Interviewer: The target is glycerol-3-phosphate dehydrogenase (NAD(+)).

Target sequence: MAAPNKVCIIGSGNWGSAIAKIVGANATQNPKFDDTVKMWVFEEMVNGRKLTEVINTDHENVKYLPGHMLPANVLAVPDLVEASSDADILVFVIPHQFVGKVCDTIKGKIKSDALGISLIKGVDEGPDGLRLISDVIQEKLGITMSVLMGANIANEVADEKFCETTIG

Starting minibinder: MDKVYFEDEDGNEHEFPFEDFTIEIKDGILYVRYPGEDEEEEKEFKFKVEQFMKILERLIEIRDRR

Designer: Every structure here, and every gain, loss or lack of change, is computed rather than measured.

Interviewer: The first variant is V4I+F16L, where both original binder residues rest against target W15. Is predicted binding better, or not?

Designer: Better, yes, so this becomes the reference, the design that further swaps build on. The binder shifts, both positions keep W15, and I4 also reaches target L119 and I120. The added nonpolar contact may help, but neither swap can take the credit alone.

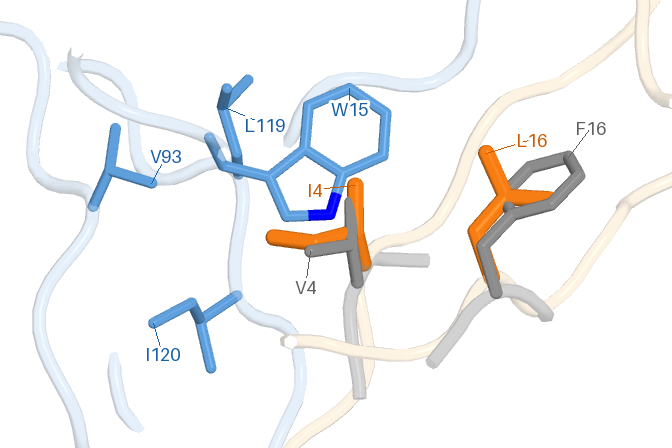
V4I+F16L beside target W15, V93, L119 and I120, with old side chains gray, new ones orange and target residues blue. These views use one predicted model apiece and draw its polar contacts as dashes; only those that persist from model to model count as bonds in the text.

Interviewer: Binder F18, in a loop, lies against target V93, I94, P95 and I120. Any binding benefit from F18M?

Designer: No predicted benefit, no harm, so the reference stays. Methionine keeps only P95 and I120, while binder K3 gains a backbone hydrogen bond with target K121. A flexible hydrophobic chain seems an adequate substitute for the ring.

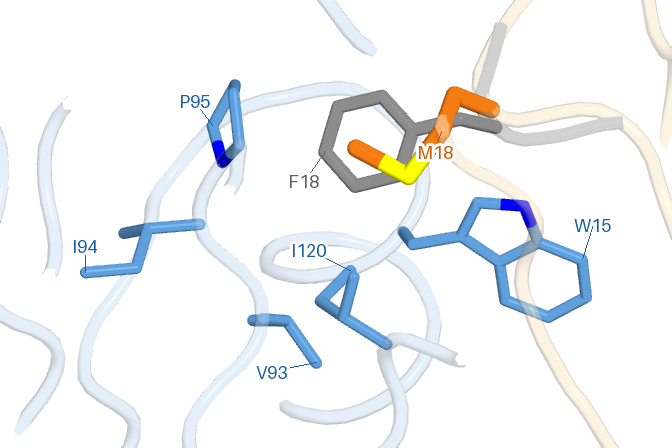
F18M with target V93, I94, P95 and I120.

Interviewer: Is binding preserved when F18N replaces that same ring?

Designer: No, it's predicted to be reduced. The binder moves, and asparagine only grazes target N14 and W15. It is probably too short and polar for the greasy patch that phenylalanine covers.

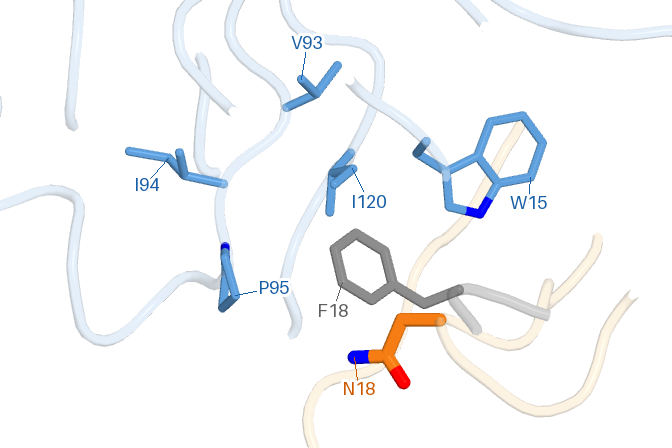
F18N with target W15, V93, P95 and I120.

Interviewer: Binder I4 touches target W15, L119 and I120, and L56, on the binder's helix, touches target F33 and I89. Is binding better after I4L+L56M?

Designer: It's predicted to be worse. L4 retains only W15, although M56 adds target V23 and I117. The binder repositions, and its E13 loses a salt bridge to target K121. Both swaps stay hydrophobic, so shape may be the trouble, at either position.

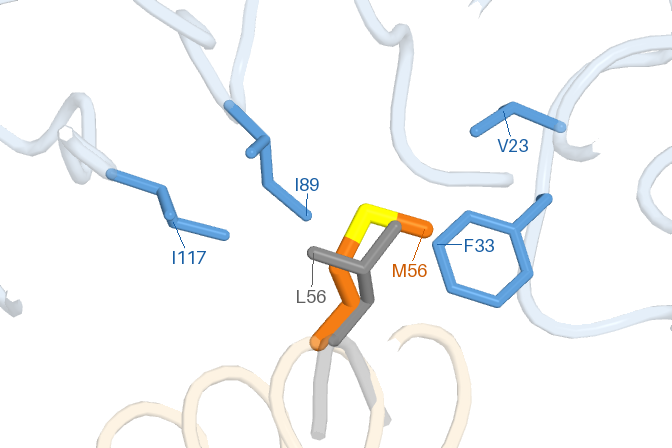
L56M with target V23, F33, I89 and I117.

Interviewer: E7, on the binder's first strand, contacts target M149. Any benefit from E7Q?

Designer: Neither benefit nor harm is predicted. Glutamine keeps M149, suggesting that this contact doesn't need the charge. Binder F6 loses touch with target W15 at no evident cost.

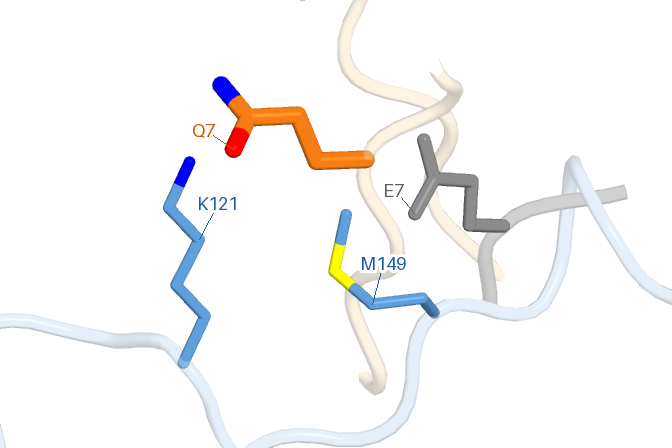
E7Q near target K121 and M149, with the old binder laid onto the new pose.

Interviewer: Binder I23 touches target A18, L65 and H68, with a backbone hydrogen bond to H68. Does binding survive I23P+L56R, which also replaces the leucine against target F33 and I89?

Designer: No, the prediction drops sharply, and the binder can't be placed reliably. Proline may disrupt the strand, and arginine would push a charge into a hydrophobic patch. Either could be enough.

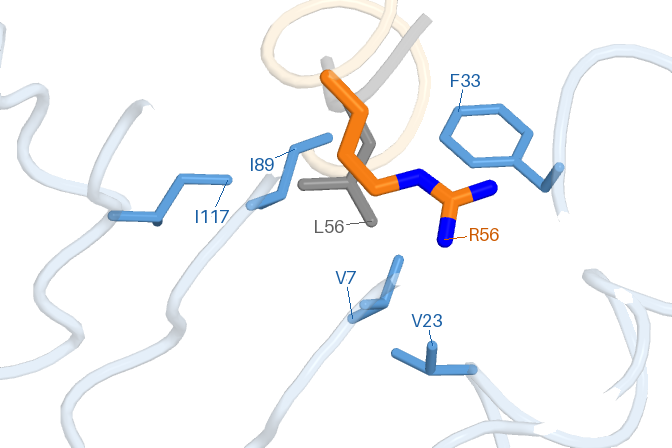
L56R with target V23, F33, I89 and I117.

Interviewer: Binder loop residue F21 leans on target N14 and W15. Is predicted binding better after F21N, or not?

Designer: Better, yes, and F21N joins the reference. Asparagine hydrogen-bonds to N14. The binder resettles, bringing its F18 against target W15 and its I23 against N14, though its R63 loses a salt bridge to target D88. A small polar partner apparently suits N14 better than a ring does.

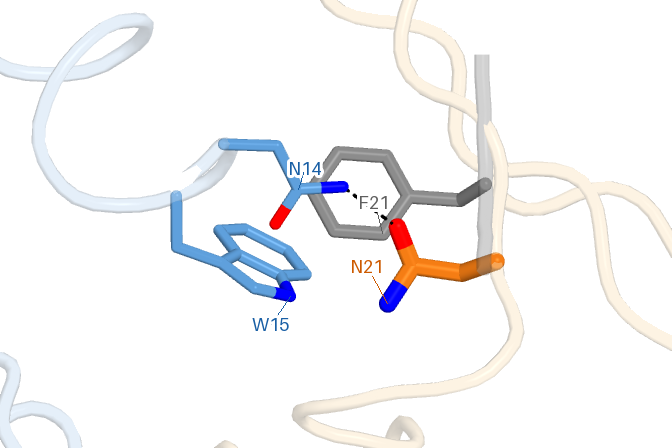
F21N with target N14 and W15.

Interviewer: F47, on the binder's fifth strand, meets target I153. Any binding benefit from F47D?

Designer: None. It's a severe predicted liability, with no dependable bound arrangement. Aspartate probably can't replace the ring's hydrophobic packing, whether against the target or within the binder.

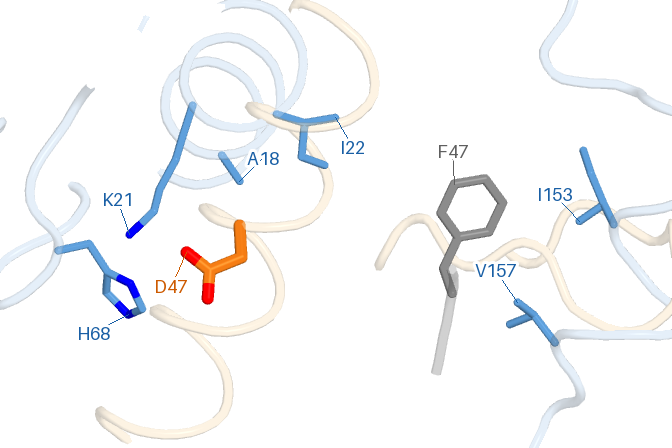
F47D laid onto the earlier design's pose, with target I22, I153 and V157.

Interviewer: Binder I4 now touches target W15 and L119, while binder F18 spans target W15, V93, I94, P95 and I120. Is binding preserved with I4V+F18L?

Designer: Yes, essentially preserved in the prediction, and the reference stands. Valine keeps both partners, and leucine keeps W15, P95 and I120. Both sites seem to tolerate a smaller hydrophobic residue.

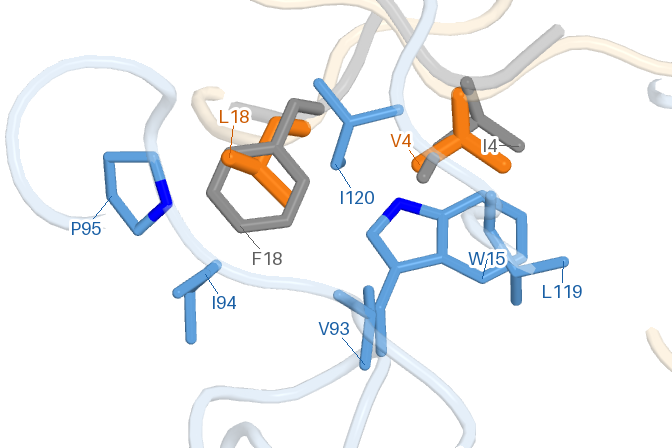
I4V+F18L with target W15, P95, L119 and I120.

Interviewer: I4M+F47W changes that same isoleucine and the ring against target I153. Is modelled binding better?

Designer: Not better; unchanged. M4 adds target V93, while W47 merely brushes target N152. Each swap may be harmless, or a gain may offset a loss.

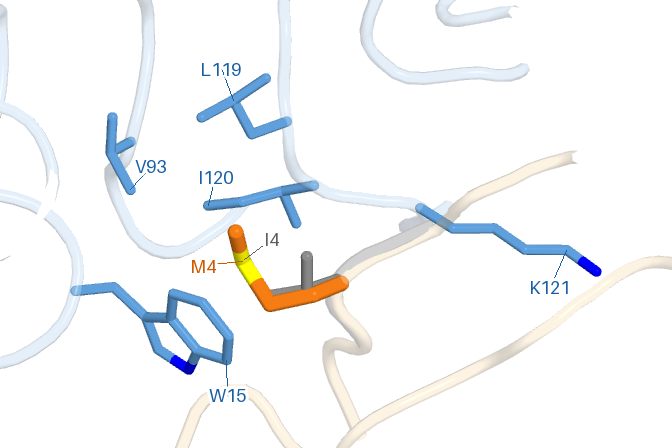
I4M with target W15, V93 and L119.

Interviewer: Binder E15 forms a salt bridge with target K121, and binder L56 still sits against target F33 and I89. Any benefit from E15W+L56N?

Designer: None. Predicted binding is far worse, and the binder's placement is uncertain. One swap removes a charge pair and the other puts a polar amide on a nonpolar surface, so both are plausible causes.

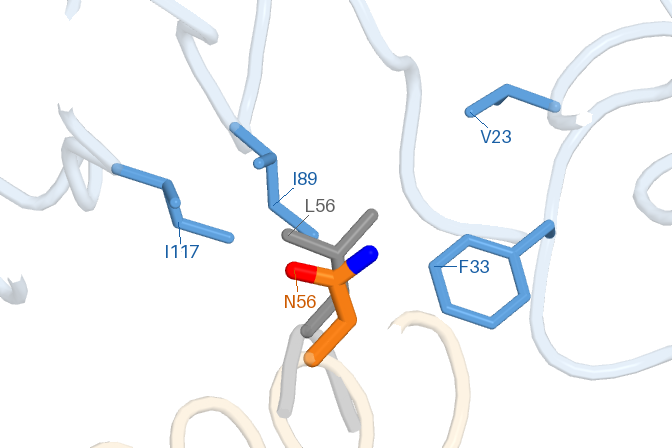
L56N with target V23, F33, I89 and I117.

Interviewer: Binder E41 has no steady target partner, but F52, on the binder's helix, nestles among target I19, V23, L119 and L148. Is binding preserved with E41S+F52E?

Designer: No, it's predicted to be greatly reduced. The binder shifts, S41 also lacks a partner, and E52 touches only target I22. I suspect the charge in that hydrophobic pocket, though this pair doesn't isolate it.

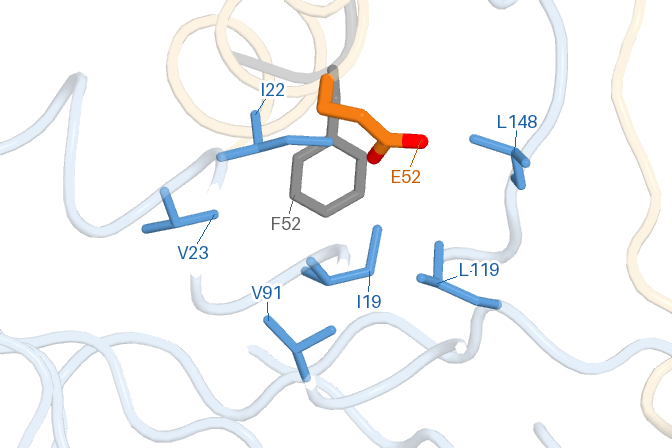
F52E with target I19, I22, V23, L119 and L148.

Interviewer: I23S+E41V changes the same free glutamate, plus the binder isoleucine now against target N14, W15, A18 and L65. Is predicted binding better, or not?

Designer: Not. It's far worse. Serine hydrogen-bonds to N14 and keeps the backbone bond to target H68, but the packing disappears, and V41 finds no partner. The binder moves, and its D2 lets go of target H96. A hydrogen bond seemingly doesn't repay the lost hydrophobic bulk, although V41 may contribute.

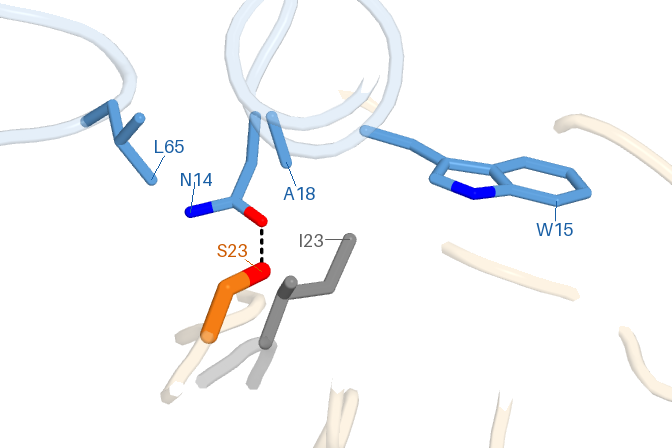
I23S with target N14, W15, A18 and L65.

Interviewer: Binder E24 rests on target H68, and binder F52 fills the pocket around target I19 and L119. Any benefit from E24M+F52V?

Designer: None. It's a large predicted liability, leaving no trustworthy pose. Valine may be too small for the pocket despite being hydrophobic, but the effect of E24M can't be separated out.

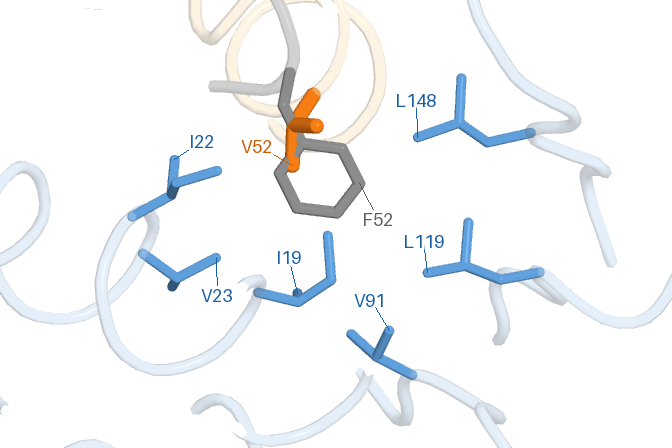
F52V with target I19, V23, L119 and L148.

Interviewer: The binder's loop residue E9 touches target A151, and its helix residue I60 touches target N5, F33 and I89. Is binding preserved with E9L+I60W?

Designer: No, computed binding is reduced. L9 touches target G150. W60 keeps N5 but trades F33 and I89 for target K32, and binder M53 also loses F33. Tryptophan may be too bulky here, though E9L could share the blame.

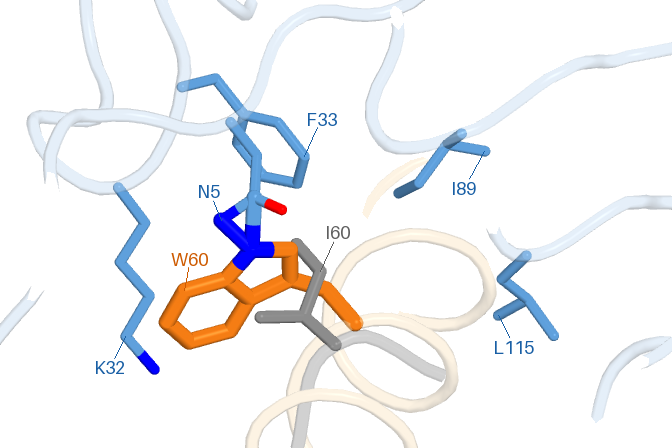
I60W with target N5, K32, F33 and I89.

Interviewer: On the binder's strands, I25 contacts target A18, K21 and I22, while F45 has no consistent target contact. Is binding better after I25M+F45R?

Designer: It's predicted to be much worse. The binder shifts, and M25 loses A18 but keeps the others. That hardly explains so large a drop. Arginine might disturb the binder's own fold, but that's conjecture.

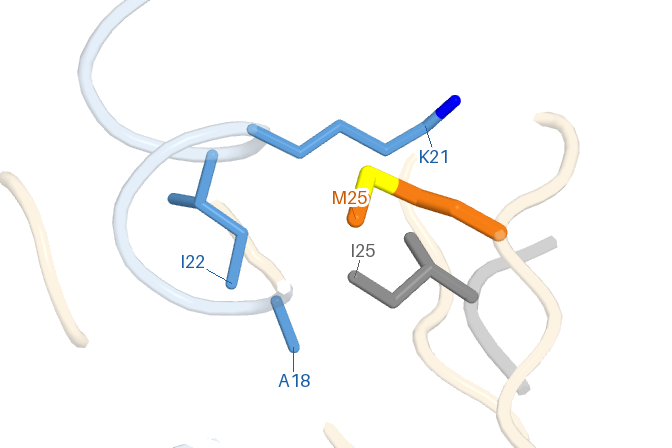
I25M with target A18, K21 and I22.

Interviewer: H14, on the binder's second strand, has no stable partner now, and V49, on its helix, touches target I22. Any binding benefit from H14Y+V49T?

Designer: Yes, a predicted benefit, and both swaps enter the reference. Y14 lies against target F162, T49 keeps I22, and binder R66 gains a hydrogen bond to target T144. The aromatic pairing is a plausible reason, though the swaps come together.

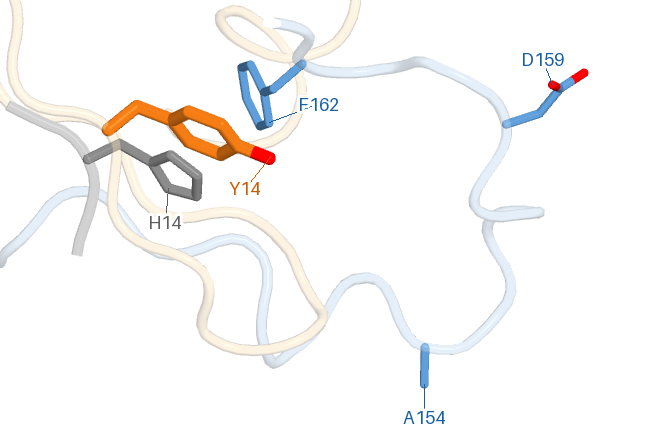
H14Y with target A154, D159 and F162.

Interviewer: Binder R33 just grazes target I167, and binder F52 contacts target I19, V23 and L119. Is binding preserved with R33K+F52D?

Designer: No, it's predicted to fall steeply, with no convincing placement. R33K conserves the charge, so the likelier cause is a small acid replacing the ring in a hydrophobic pocket.

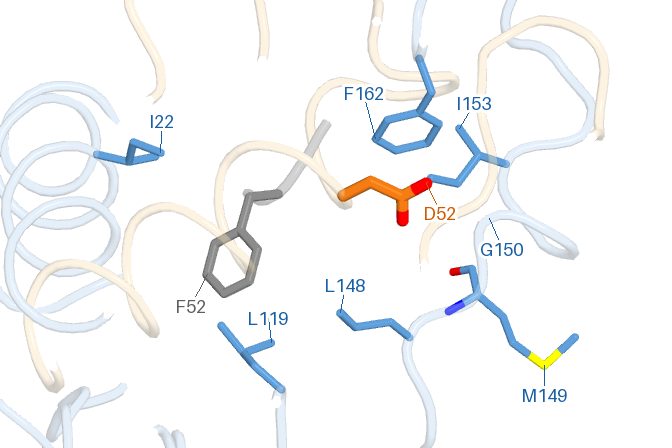
F52D laid onto the earlier design's pose, with target I22, L119 and L148.

Interviewer: Binder D2 touches target P95, H96 and I120, hydrogen-bonding to both the backbone and side chain of H96. Binder E42 pairs backbones with target I167. Is predicted binding better after D2F+E42K, or not?

Designer: Not. It's far worse. F2 touches target P95, H96 and Q97 without those hydrogen bonds, and K42 has no lasting contact. Losing either polar anchor could be responsible.

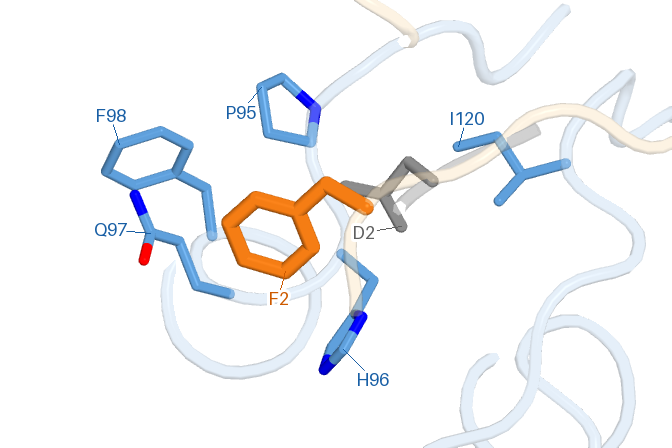
D2F with target P95, H96, Q97 and I120.

Interviewer: Which design comes out best overall?

Designer: The one carrying V4I+H14Y+F16L+F21N+V49T. It is predicted to bind far better than the start, and its interface is modelled with confidence.

Final sequence: MDKIYFEDEDGNEYELPFEDNTIEIKDGILYVRYPGEDEEEEKEFKFKTEQFMKILERLIEIRDRR

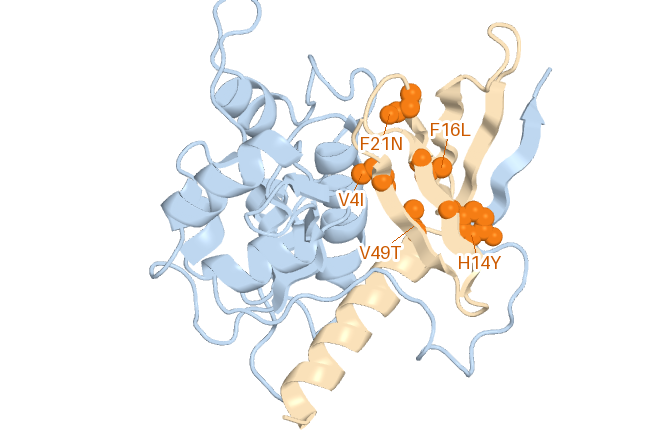
The final complex, with the target pale blue, the binder pale orange and side chains that differ from the start as orange spheres.

Interviewer: So what does this target want from a binder?

Designer: The predictions favor well-fitted hydrophobic side chains with a few polar anchors. On the binder's helix, that means aromatic F52 against target I19, V23 and L119, and aliphatic L56 and I60 against target F33 and I89. Around target W15, they favor hydrophobic residues at binder positions 4, 16, 18 and 23, with some freedom of size at 4 and 18. Near target F162, they favor rings at binder positions 14 and 47.

The favored polar anchors are binder N21 to target N14 and binder D2 to target H96, alongside backbone pairing by the binder's first and fifth strands.

The clearest things to avoid, from single swaps, are a small polar residue at binder position 18 and an acid at 47. Paired swaps argue, less directly, against shrinking or charging 52, replacing leucine at 56, enlarging 60, putting proline or serine at 23, combining I25M with F45R, and trading the hydrogen bonds of D2 for bulk.